# Substitutions in an antibody Fv against a DUF1488 protein

The target is a DUF1488 domain-containing protein from an Alphaproteobacteria bacterium, or possibly one domain of it. The binder is an antibody Fv, made of heavy-chain (HC) and light-chain (LC) variable domains.

Target sequence: MPLTGTGGIGLPNDRRRAIGFWMTNKTRPIEPVRVFVTYEALWQLDPTHPQDVPAAIGIFDANRTKIEAAASKKFDAEGHDEGTYDGRSILIVRSQDIP

Starting Fv: VH: EVQLVESGGGLVQPGGSLRLSCAASGFTISSYWIHWVRQAPGKGLEWVARIDTPEGDIRYADSVKGRFTISADTSKNTAYLQMNSLRAEDTAVYYCARGIDDFRDLGNFFAYWGQGTLVTVSS VL: DIQMTQSPSSLSASVGDRVTITCRASQDIRIDKKNVLAWYQQKPGKAPKLLIYWADTLQSGVPSRFSGSGSGTDFTLTISSLQPEDFATYYCQQGYYGPLTFGQGTKVEIK

Co-folded model of the target and the binder:
């Protein structure tokens, strides 16, 4: 089942070097998944390849729909990654996952 | 009922050390960001540090980096602030604080505060 | 660090007055189009109390005479009809990225 966006805020997580946000798996029961899009993946979307976290925040805001589509496609093909966040499944979105 | 209780404040000489505790009840600290915020006598609020216990994501104010260490012991449901190389300007009431109940995404908005513990750094 | 500047530093007003306090951030404090700004009230000898988060969202249990507005760098706290219990110091606080910072505070005194 594809993931769908929740509209929840994307927050930087420096330990994971990623912006985290929620998506939902519309199974029965409905299950939230914490998606982490890496800073590296975000910086690669900008032709200047910035390396600061404020830039990653702005790039996420500008590209959220594309990032959510990539997350949904990855989840549908591969399922969730190992590990948890707040007791929930996670999915890591890297540069290679975003067309 | 959500409660935060600070302890460990007192009088200490410059260059000394002190460890503050923030005992939590009514919630599990591993599910929330815990912050320390201080207020010098007659002055405004100054954020000091934050910990996200399960993620290990820790942030400090520049004024305390390298001198203060925030930590937590989830088995005791308690956060700590280890303060080393104390200076006169560290004299303040120290509060621990937590974000809003239902959302970790609201972790930087301090809905719950302890009563504060006074730290006085004086010769 | 993001500097938060409040104006005025203090004011005197009468019960029933409309009071406004401004807060300016040294840079845009939006994440995902949301303003990461809170307002707090603090009475002498007490811990601060959260009034407003997301710049304009009223915290549960806070009287509706309190409201917040603004976006990006410029924000306002409004008390529509000042009550005797509103005598306090008010702080804005940003939670964007990096160290969190508070404004210097605004002391509201009742004439």
């Amino acid at each position: 089942m594809p993931l769908t966006g929740t509209g929840g805020i994307g927050l930087p997580n420096d330990r994971r070097r990623a912006i985290g946000f929620w998506m939902t798996n519309k199974t029965r029961p409905i299950e939230p998944v914490r998606v982490f899009v890496t800073y590296e993946a975000l910086w690669q979307l900008d032709p200047t390849h910035p390396q600061d976290v404020p830039a990653a925040i702005g790039i996420f805001d500008a590209n959220r729909t594309k990032i959510e589509a990539a997350a949904s496609k990855k989840f549908d093909a591969e399922g969730h990654d190992e590990g948890t966040y707040d007791g929930r499944s996670i999915l890591i979105v890297r540069s290679q996952d975003i067309p | 009922e959500v409660q935060l209780v600070e302890s460990g404040g007192g009088l200490v000489q410059p260059g000394g050390s002190l460890r503050l505790s923030c005992a939590a009840s009514g919630f599990t600290i591993s599910s929330y960001w815990i912050h320390w915020v201080r207020q010098a006598p007659g002055k405004g609020l100054e954020w000091v540090a934050r910990i996200d216990t399960p993620e290990g994501d820790i942030r400090y104010a520049d004024s305390v980096k390298g001198r203060f260490t925030i930590s937590a012991d989830t088995s005791k449901n308690t956060a700590y602030l280890q303060m080393n190389s104390l200076r006169a300007e560290d004299t303040a009431v120290y509060y621990c604080a937590r974000g809003i109940d239902d959302f970790r995404d609201l972790g930087n908005f301090f809905a719950y505060w302890g009563q504060g513990t006074l730290v006085t750094v004086s010769s | 660090d993001i500097q938060m500047t409040q104006s005025p530093s203090s004011l005197s007003a009468s019960v029933g007055d409309r009071v406004t306090i401004t807060c300016r951030a040294s840079q845009d404090i939006r994440i995902d189009k949301k303003n990461v700004l809170a307002w707090y009230q603090q009475k002498p000898g007490k811990a601060p109390k959260l009034l407003i988060y997301w710049a304009d969202t009223l915290q549960s249990g806070v009287p509706s005479r309190f409201s917040g507005s603004g976006s990006g760098t410029d924000f306002t706290l409004t008390i529509s009809s000042l009550q005797p219990e509103d005598f306090a110091t008010y702080y804005c606080q940003q939670g964007y990225y990096g160290p969190l910072t508070f404004g210097q505070g605004t002391k509201v005194e009742i004439k």

The site combines a stretch running from G7 to R16, strand residues including W22, a helical surface from V53 to R64, and a loop carrying Y85 and D86. Binder residues are labelled HC or LC, and unlabelled residues belong to the target. Numbering is sequential along each chain and follows no antibody scheme.

Every structure and every effect on binding here comes from computation, with no experiment behind it. Each variant is compared with the parent, the best design up to that point.

## HC F103L

The first substitution is HC F103L, and the predicted effect is a tighter hold on the target. The phenylalanine in CDR-H3 has no lasting contact, whereas leucine rests against W22 and hydrogen-bonds to it through its own backbone. The smaller side chain may let the loop settle closer.

Elsewhere, HC D52 gains a hydrogen bond to Y85, and HC R59 gains one to the backbone of P12. This variant becomes the parent.

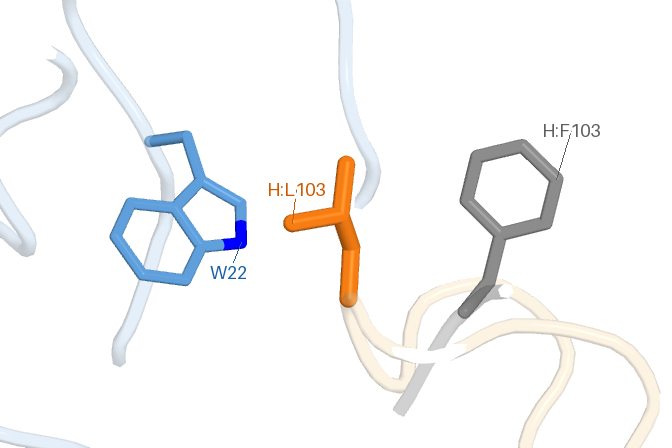
HC F103L beside W22, with the old side chain in gray, the new one in orange and target residues in blue. Dashes in these pictures mark polar contacts in a single prediction; a bond that most other predictions lack is treated as absent in the text.

## LC D32N

Introduced into the parent, LC D32N produces a loss in predicted binding. The CDR-L1 aspartate forms a salt bridge with R64, although it also sits near the like-charged D61. Asparagine instead lies against I9 and F60 and hydrogen-bonds to the G10 backbone. These contacts apparently fail to make up for losing R64, and the parent stays.

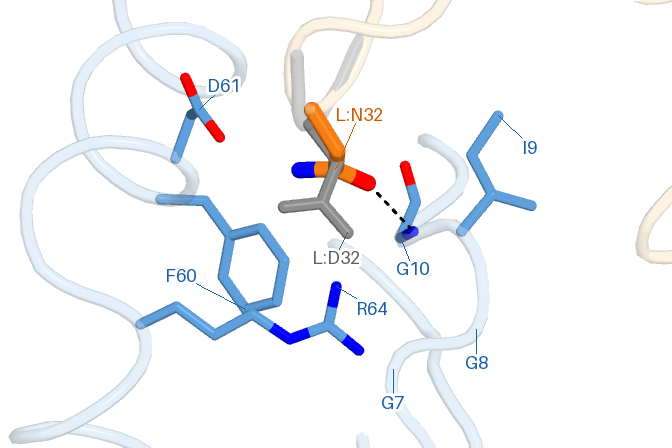
LC D32N with I9, G10, F60, D61 and R64.

## HC D52L, HC R59E and HC D105F

Predicted binding under HC D52L, R59E and D105F is severely impaired, and no reliable pose emerges. Leucine cannot keep HC D52's hydrogen bond to Y85. Glutamate puts a negative charge where HC R59 pairs with D14, and phenylalanine adds bulk where HC D105 meets I9. Any of these could be responsible, and none is kept.

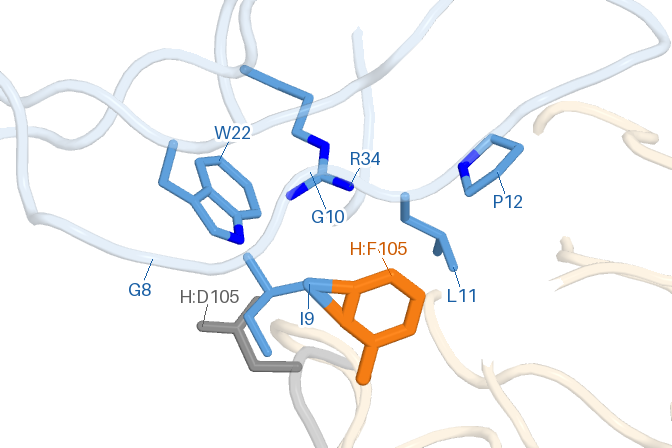
HC D105F with the G8 to P12 stretch, W22 and R34.

## HC I100L and LC I31A

With HC I100L and LC I31A, the binder is expected to bind far more loosely, and its position becomes uncertain. HC I100 has no regular target contact, but LC I31 touches both I9 and I57. Trimming that hydrophobic bridge to alanine is the likelier cause, though it is not tested alone. The parent is unchanged.

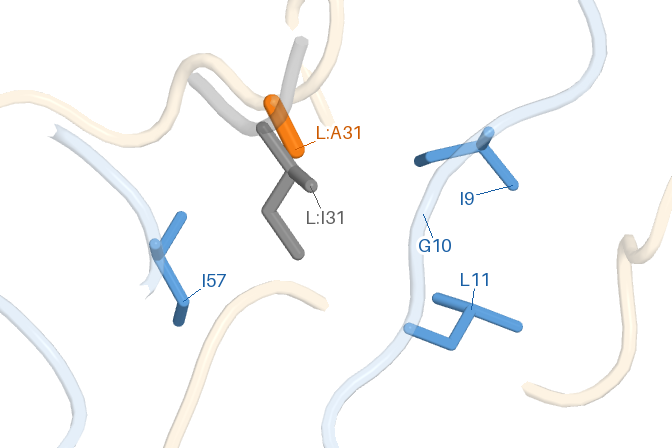
LC I31A laid onto the parent's pose, with I9, G10, L11 and I57.

## HC E55D and LC W54Q

The variant with HC E55D and LC W54Q gains predicted affinity. In CDR-H2, aspartate keeps the glutamate's salt bridge to R16, backbone hydrogen bond to R15 and contact with Y85. It also hydrogen-bonds to N13 and nestles against R16. Nearby, HC D57 gains a hydrogen bond to the D14 backbone, while HC D105 reaches G8.

Neither residue at LC 54 holds a steady contact here. The shorter acid offers the more visible explanation, but the gain belongs to the pair, and both go forward.

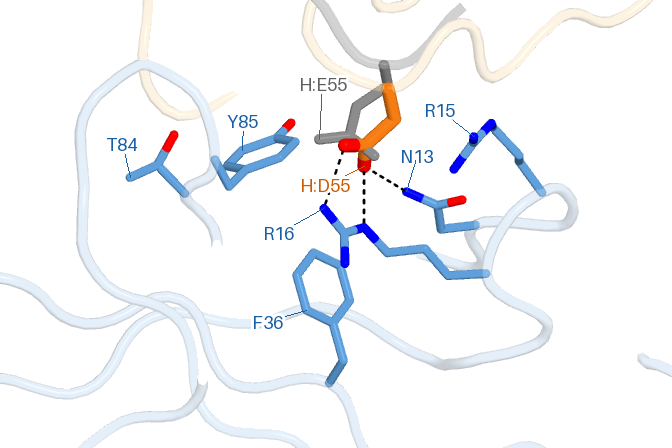
HC E55D with N13, R15, R16 and Y85.

## HC L106S

In the HC L106S variant, the modelled bond with the target is much weaker than in the parent. The leucine has no consistent target contact, and serine only grazes L11. Its neighbours change more: HC R104 loses its salt bridge to D86 and picks up T6, while HC D105 leaves G8. Leucine may therefore support the shape of CDR-H3, and it stays.

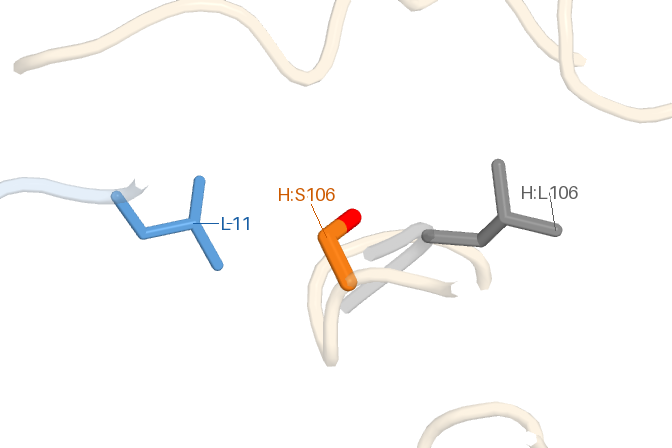
HC L106S near L11.

## HC S31T, LC D32N and LC V36M

Combining HC S31T, LC D32N and LC V36M tightens the predicted hold. Threonine, like serine, only brushes D86. Methionine reaches I9, which valine does not, and LC K34 joins it there.

LC N32 again meets I9, F60 and the G10 backbone, but now it also hydrogen-bonds to R64. Keeping that partner without a negative charge beside D61 may explain why a substitution that loses alone fits this combination. All three enter the parent.

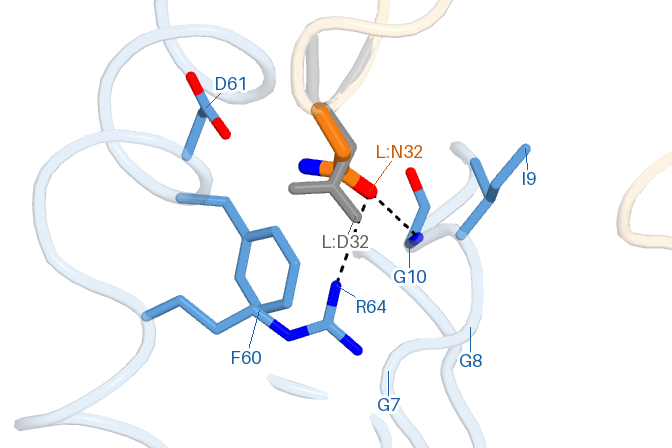
LC D32N with I9, G10, F60, D61 and R64.

## HC I34M and LC Q54W

Together, HC I34M and LC Q54W produce essentially no net change in predicted binding. HC 34 has no steady target contact as either residue. In CDR-L2, tryptophan turns a glancing touch on I9 into fuller contact, and HC T31 settles against D86. The extra contact brings no clear benefit, so the parent stands.

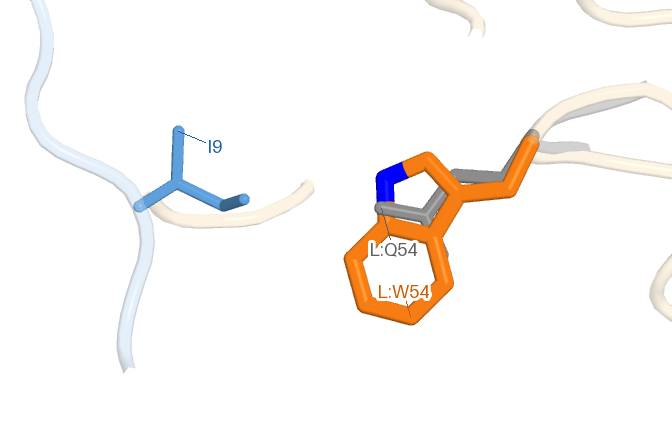
LC Q54W beside I9.

## HC D55E, LC N32D and LC Q54W

Computed binding is greatly impaired under HC D55E, LC N32D and LC Q54W, all returns to starting residues. Glutamate keeps the R16 salt bridge but loses N13, and HC P54 comes away from Y85 and D86. LC D32 regains its salt bridge to R64, but gives up I9, G10 and F60 and puts a charge beside D61 again. Tryptophan finds no lasting partner.

With both chains disturbed, the loss cannot be assigned to one substitution. The variant is dropped.

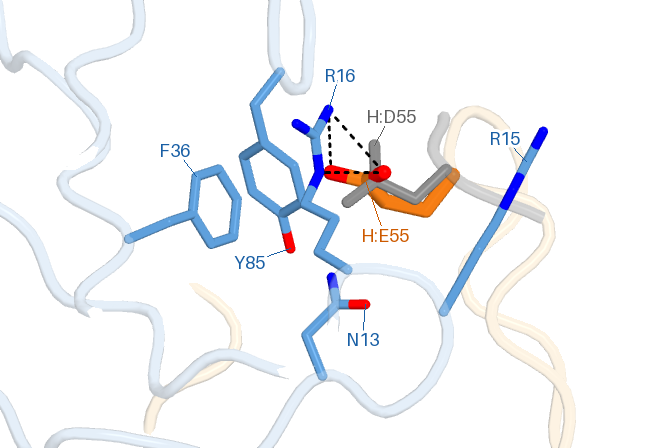
HC D55E with N13, R15, R16 and Y85.

## HC T31K, HC D55E and LC R30K

Given HC T31K, HC D55E and LC R30K, the Fv is predicted to bind more loosely. HC K31 adds a salt bridge to D86, while LC K30 merely skims D61. Glutamate keeps the N13 hydrogen bond this time, yet HC P54 again loses Y85 and D86, and HC D52 lies less snugly against Y85. The longer acid may nudge CDR-H2 off that target loop. The parent is retained.

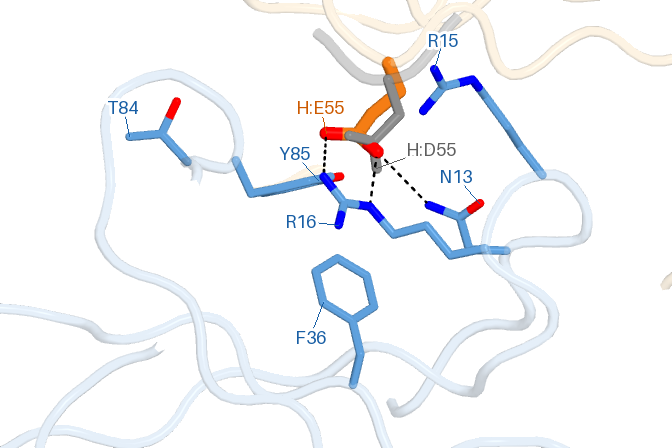
HC D55E with N13, R15, R16, T84 and Y85.

## HC D55P and HC R59S

The variant carrying HC D55P and R59S loses predicted affinity. Neither new residue engages the target, so the salt bridges from these positions to R16 and D14 disappear, along with hydrogen bonds to N13 and the P12 backbone. The pose shifts, with HC D57 taking over R16 and HC T53 bonding to D86. That seems only partial compensation, and the variant is set aside.

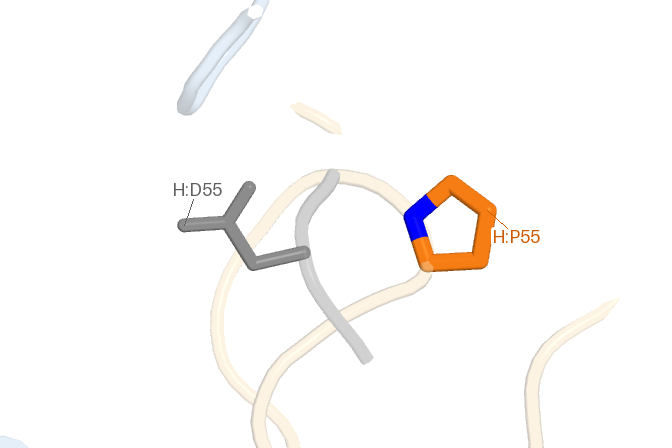
HC D55P, with the old binder laid onto the new pose and no target residue close enough to draw.

## LC Q54W

With LC Q54W alone, the predicted bond with the target is much weaker than in the parent. Tryptophan leans on I9 more fully than glutamine, but LC N32 loses its hydrogen bond to R64. The large ring might disturb CDR-L1. However, the same substitution is about neutral alongside HC I34M, and the contacts do not fully explain the difference. Glutamine stays.

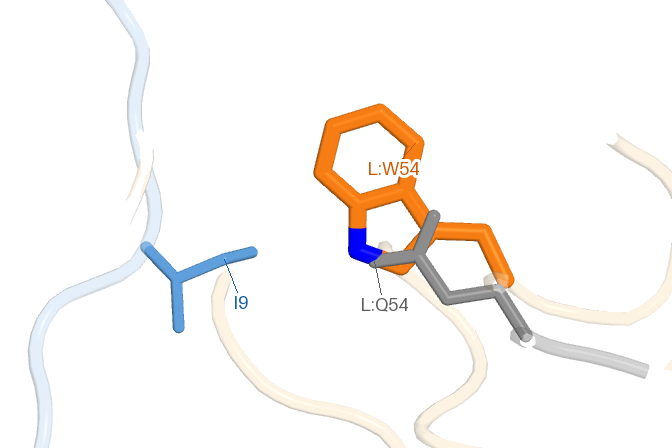
LC Q54W next to I9.

## HC D55E, LC I31G, LC N32D and LC Y97W

Here the substitutions are HC D55E with LC I31G, N32D and Y97W, and the predicted hold is far looser, with no dependable pose. In the parent, LC Y97 of CDR-L3 fits among P12, V53, P54 and I57 and hydrogen-bonds to D14. Tryptophan is bulkier and lacks its hydroxyl. Glycine removes the LC I31 bridge between I9 and I57, and the two reversions alter polar contacts. The causes cannot be separated, and nothing carries forward.

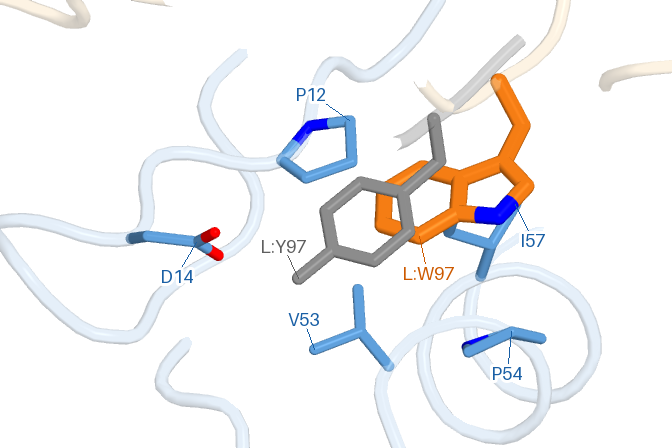
LC Y97W with P12, D14, V53, P54 and I57.

## HC P54G and LC Y97R

Bringing HC P54G and LC Y97R into the parent produces a large loss in computed binding, and the Fv cannot be placed reliably. Glycine removes the proline ring that rests on Y85 and D86 and probably loosens CDR-H2. Arginine could in principle pair with D14, but it brings charge to the otherwise hydrophobic patch around LC Y97. Neither is adopted.

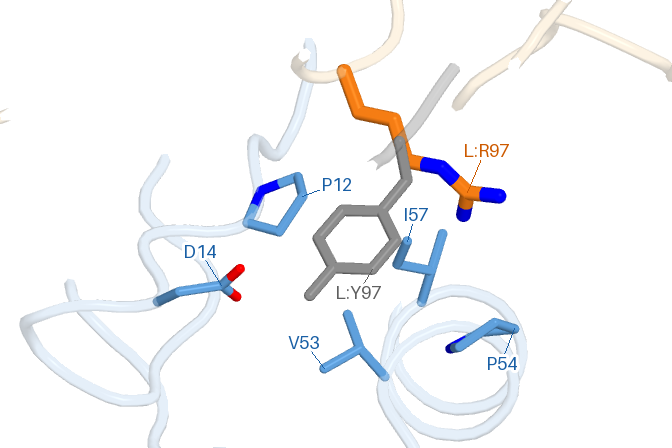
LC Y97R with P12, D14, V53, P54 and I57.

## HC D57T

Predicted binding under HC D57T is badly impaired. Aspartate lies along N13 and R15 and hydrogen-bonds to the backbones of D14 and R15. Threonine manages only a hydrogen bond to N13.

The effect spreads: HC R59 loses its bond to P12, HC L103 cedes its W22 hydrogen bond to HC D102, and HC D102 ends up near the like-charged D86. The carboxylate appears to anchor the heavy chain by accepting backbone hydrogen bonds, and the parent keeps it.

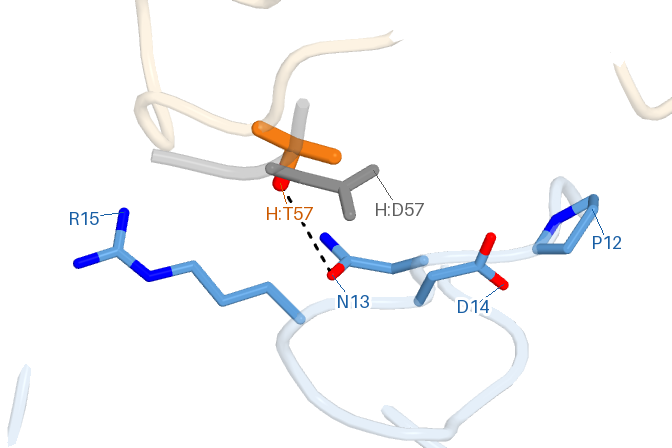
HC D57T with P12, N13, D14 and R15.

## HC W33F, HC I34M, HC I100L and HC A111G

Once HC W33F, I34M, I100L and A111G are in place, the binder is expected to bind more tightly. Phenylalanine in CDR-H1 touches L11 just as tryptophan does, and the other three positions have no steady target contact before or after. The contacts do not explain this gain, which may come from packing within the antibody. All four pass into the parent.

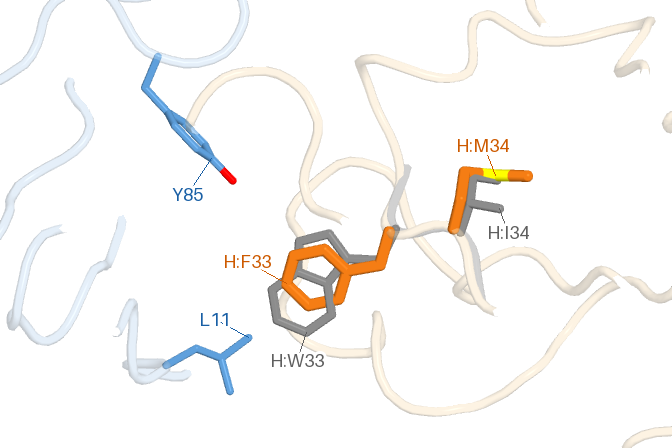
HC W33F and HC I34M with L11 and Y85.

## HC S30Y, HC D55G, HC G56A and LC N32Q

The variant with HC S30Y, D55G and G56A plus LC N32Q loses much of its predicted affinity and has no trustworthy pose. Glycine at HC 55 removes the acid that holds N13 and R16. Alanine may strain the turn where HC G56's backbone bonds to R15. Tyrosine adds bulk near D86, and glutamine lengthens an amide already placed between G10 and R64. Each is a plausible cost, and the parent remains.

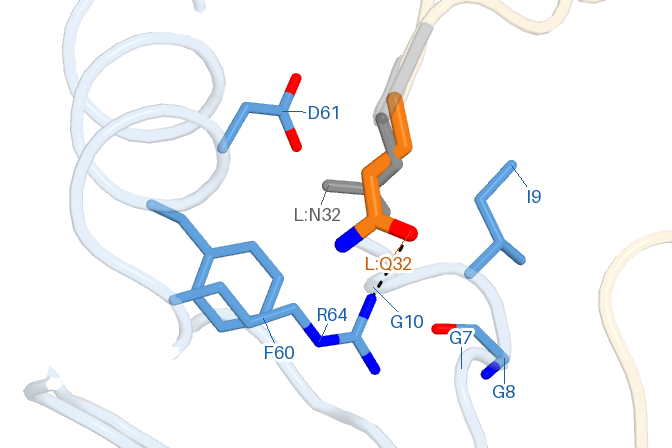
LC N32Q with I9, G10, F60, D61 and R64.

## HC G56S, HC R104F and LC Y97Q

With HC G56S, HC R104F and LC Y97Q, the modelled bond is far weaker than in the parent, and the binding position is again unresolved. Phenylalanine cannot reproduce HC R104's salt bridge to D86 or hydrogen bond to Y85. Glutamine lacks the ring that LC Y97 sets against P12, V53 and P54, and serine may hinder the CDR-H2 turn. The variant is discarded without isolating a cause.

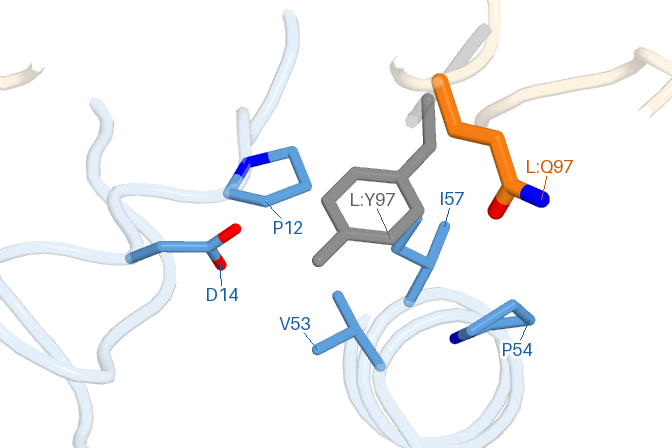
LC Y97Q laid onto the parent's pose, with P12, D14, V53, P54 and I57.

## The best design

The best design is the one completed by HC W33F, I34M, I100L and A111G. It also inherits HC S31T, E55D and F103L, and LC D32N, V36M and W54Q. Its predicted binding is far better than that of the starting Fv, and its interface is modelled with confidence.

Final sequence: VH: EVQLVESGGGLVQPGGSLRLSCAASGFTISTYFMHWVRQAPGKGLEWVARIDTPDGDIRYADSVKGRFTISADTSKNTAYLQMNSLRAEDTAVYYCARGLDDLRDLGNFFGYWGQGTLVTVSS VL: DIQMTQSPSSLSASVGDRVTITCRASQDIRINKKNMLAWYQQKPGKAPKLLIYQADTLQSGVPSRFSGSGSGTDFTLTISSLQPEDFATYYCQQGYYGPLTFGQGTKVEIK

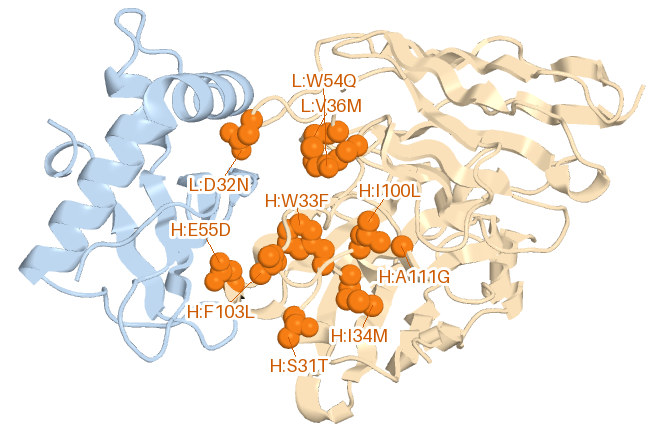
The final complex, with the target in pale blue, the binder in pale orange and side chains that differ from the start as orange spheres.

## What this target wants

The predictions favor a polar CDR-H2 along P12 to R16. That means short acids at HC 55 and HC 57, glycine between them, and arginine at HC 59 to pair with D14. HC D52, P54 and R104 hold Y85 and D86 through hydrogen bonds, ring contact and a salt bridge. Leucine suits HC 103 against W22, while HC F33 covers L11 and HC D105 follows G8 and I9.

On the light chain, they favor hydrophobic side chains around I9 and I57, supplied by LC I31, M36 and Y96. LC Y97 offers both a ring for P12, V53 and P54 and a hydrogen bond to D14. Asparagine at LC 32 is favored in the combination where it also reaches R64.

The single substitutions argue against threonine at HC 57, serine at HC 106 and, depending on context, tryptophan at LC 54. Variants that shrink LC I31, replace LC Y97 or HC R59, or move away from aspartate at HC 55 all lose predicted affinity too, although those substitutions always come with others.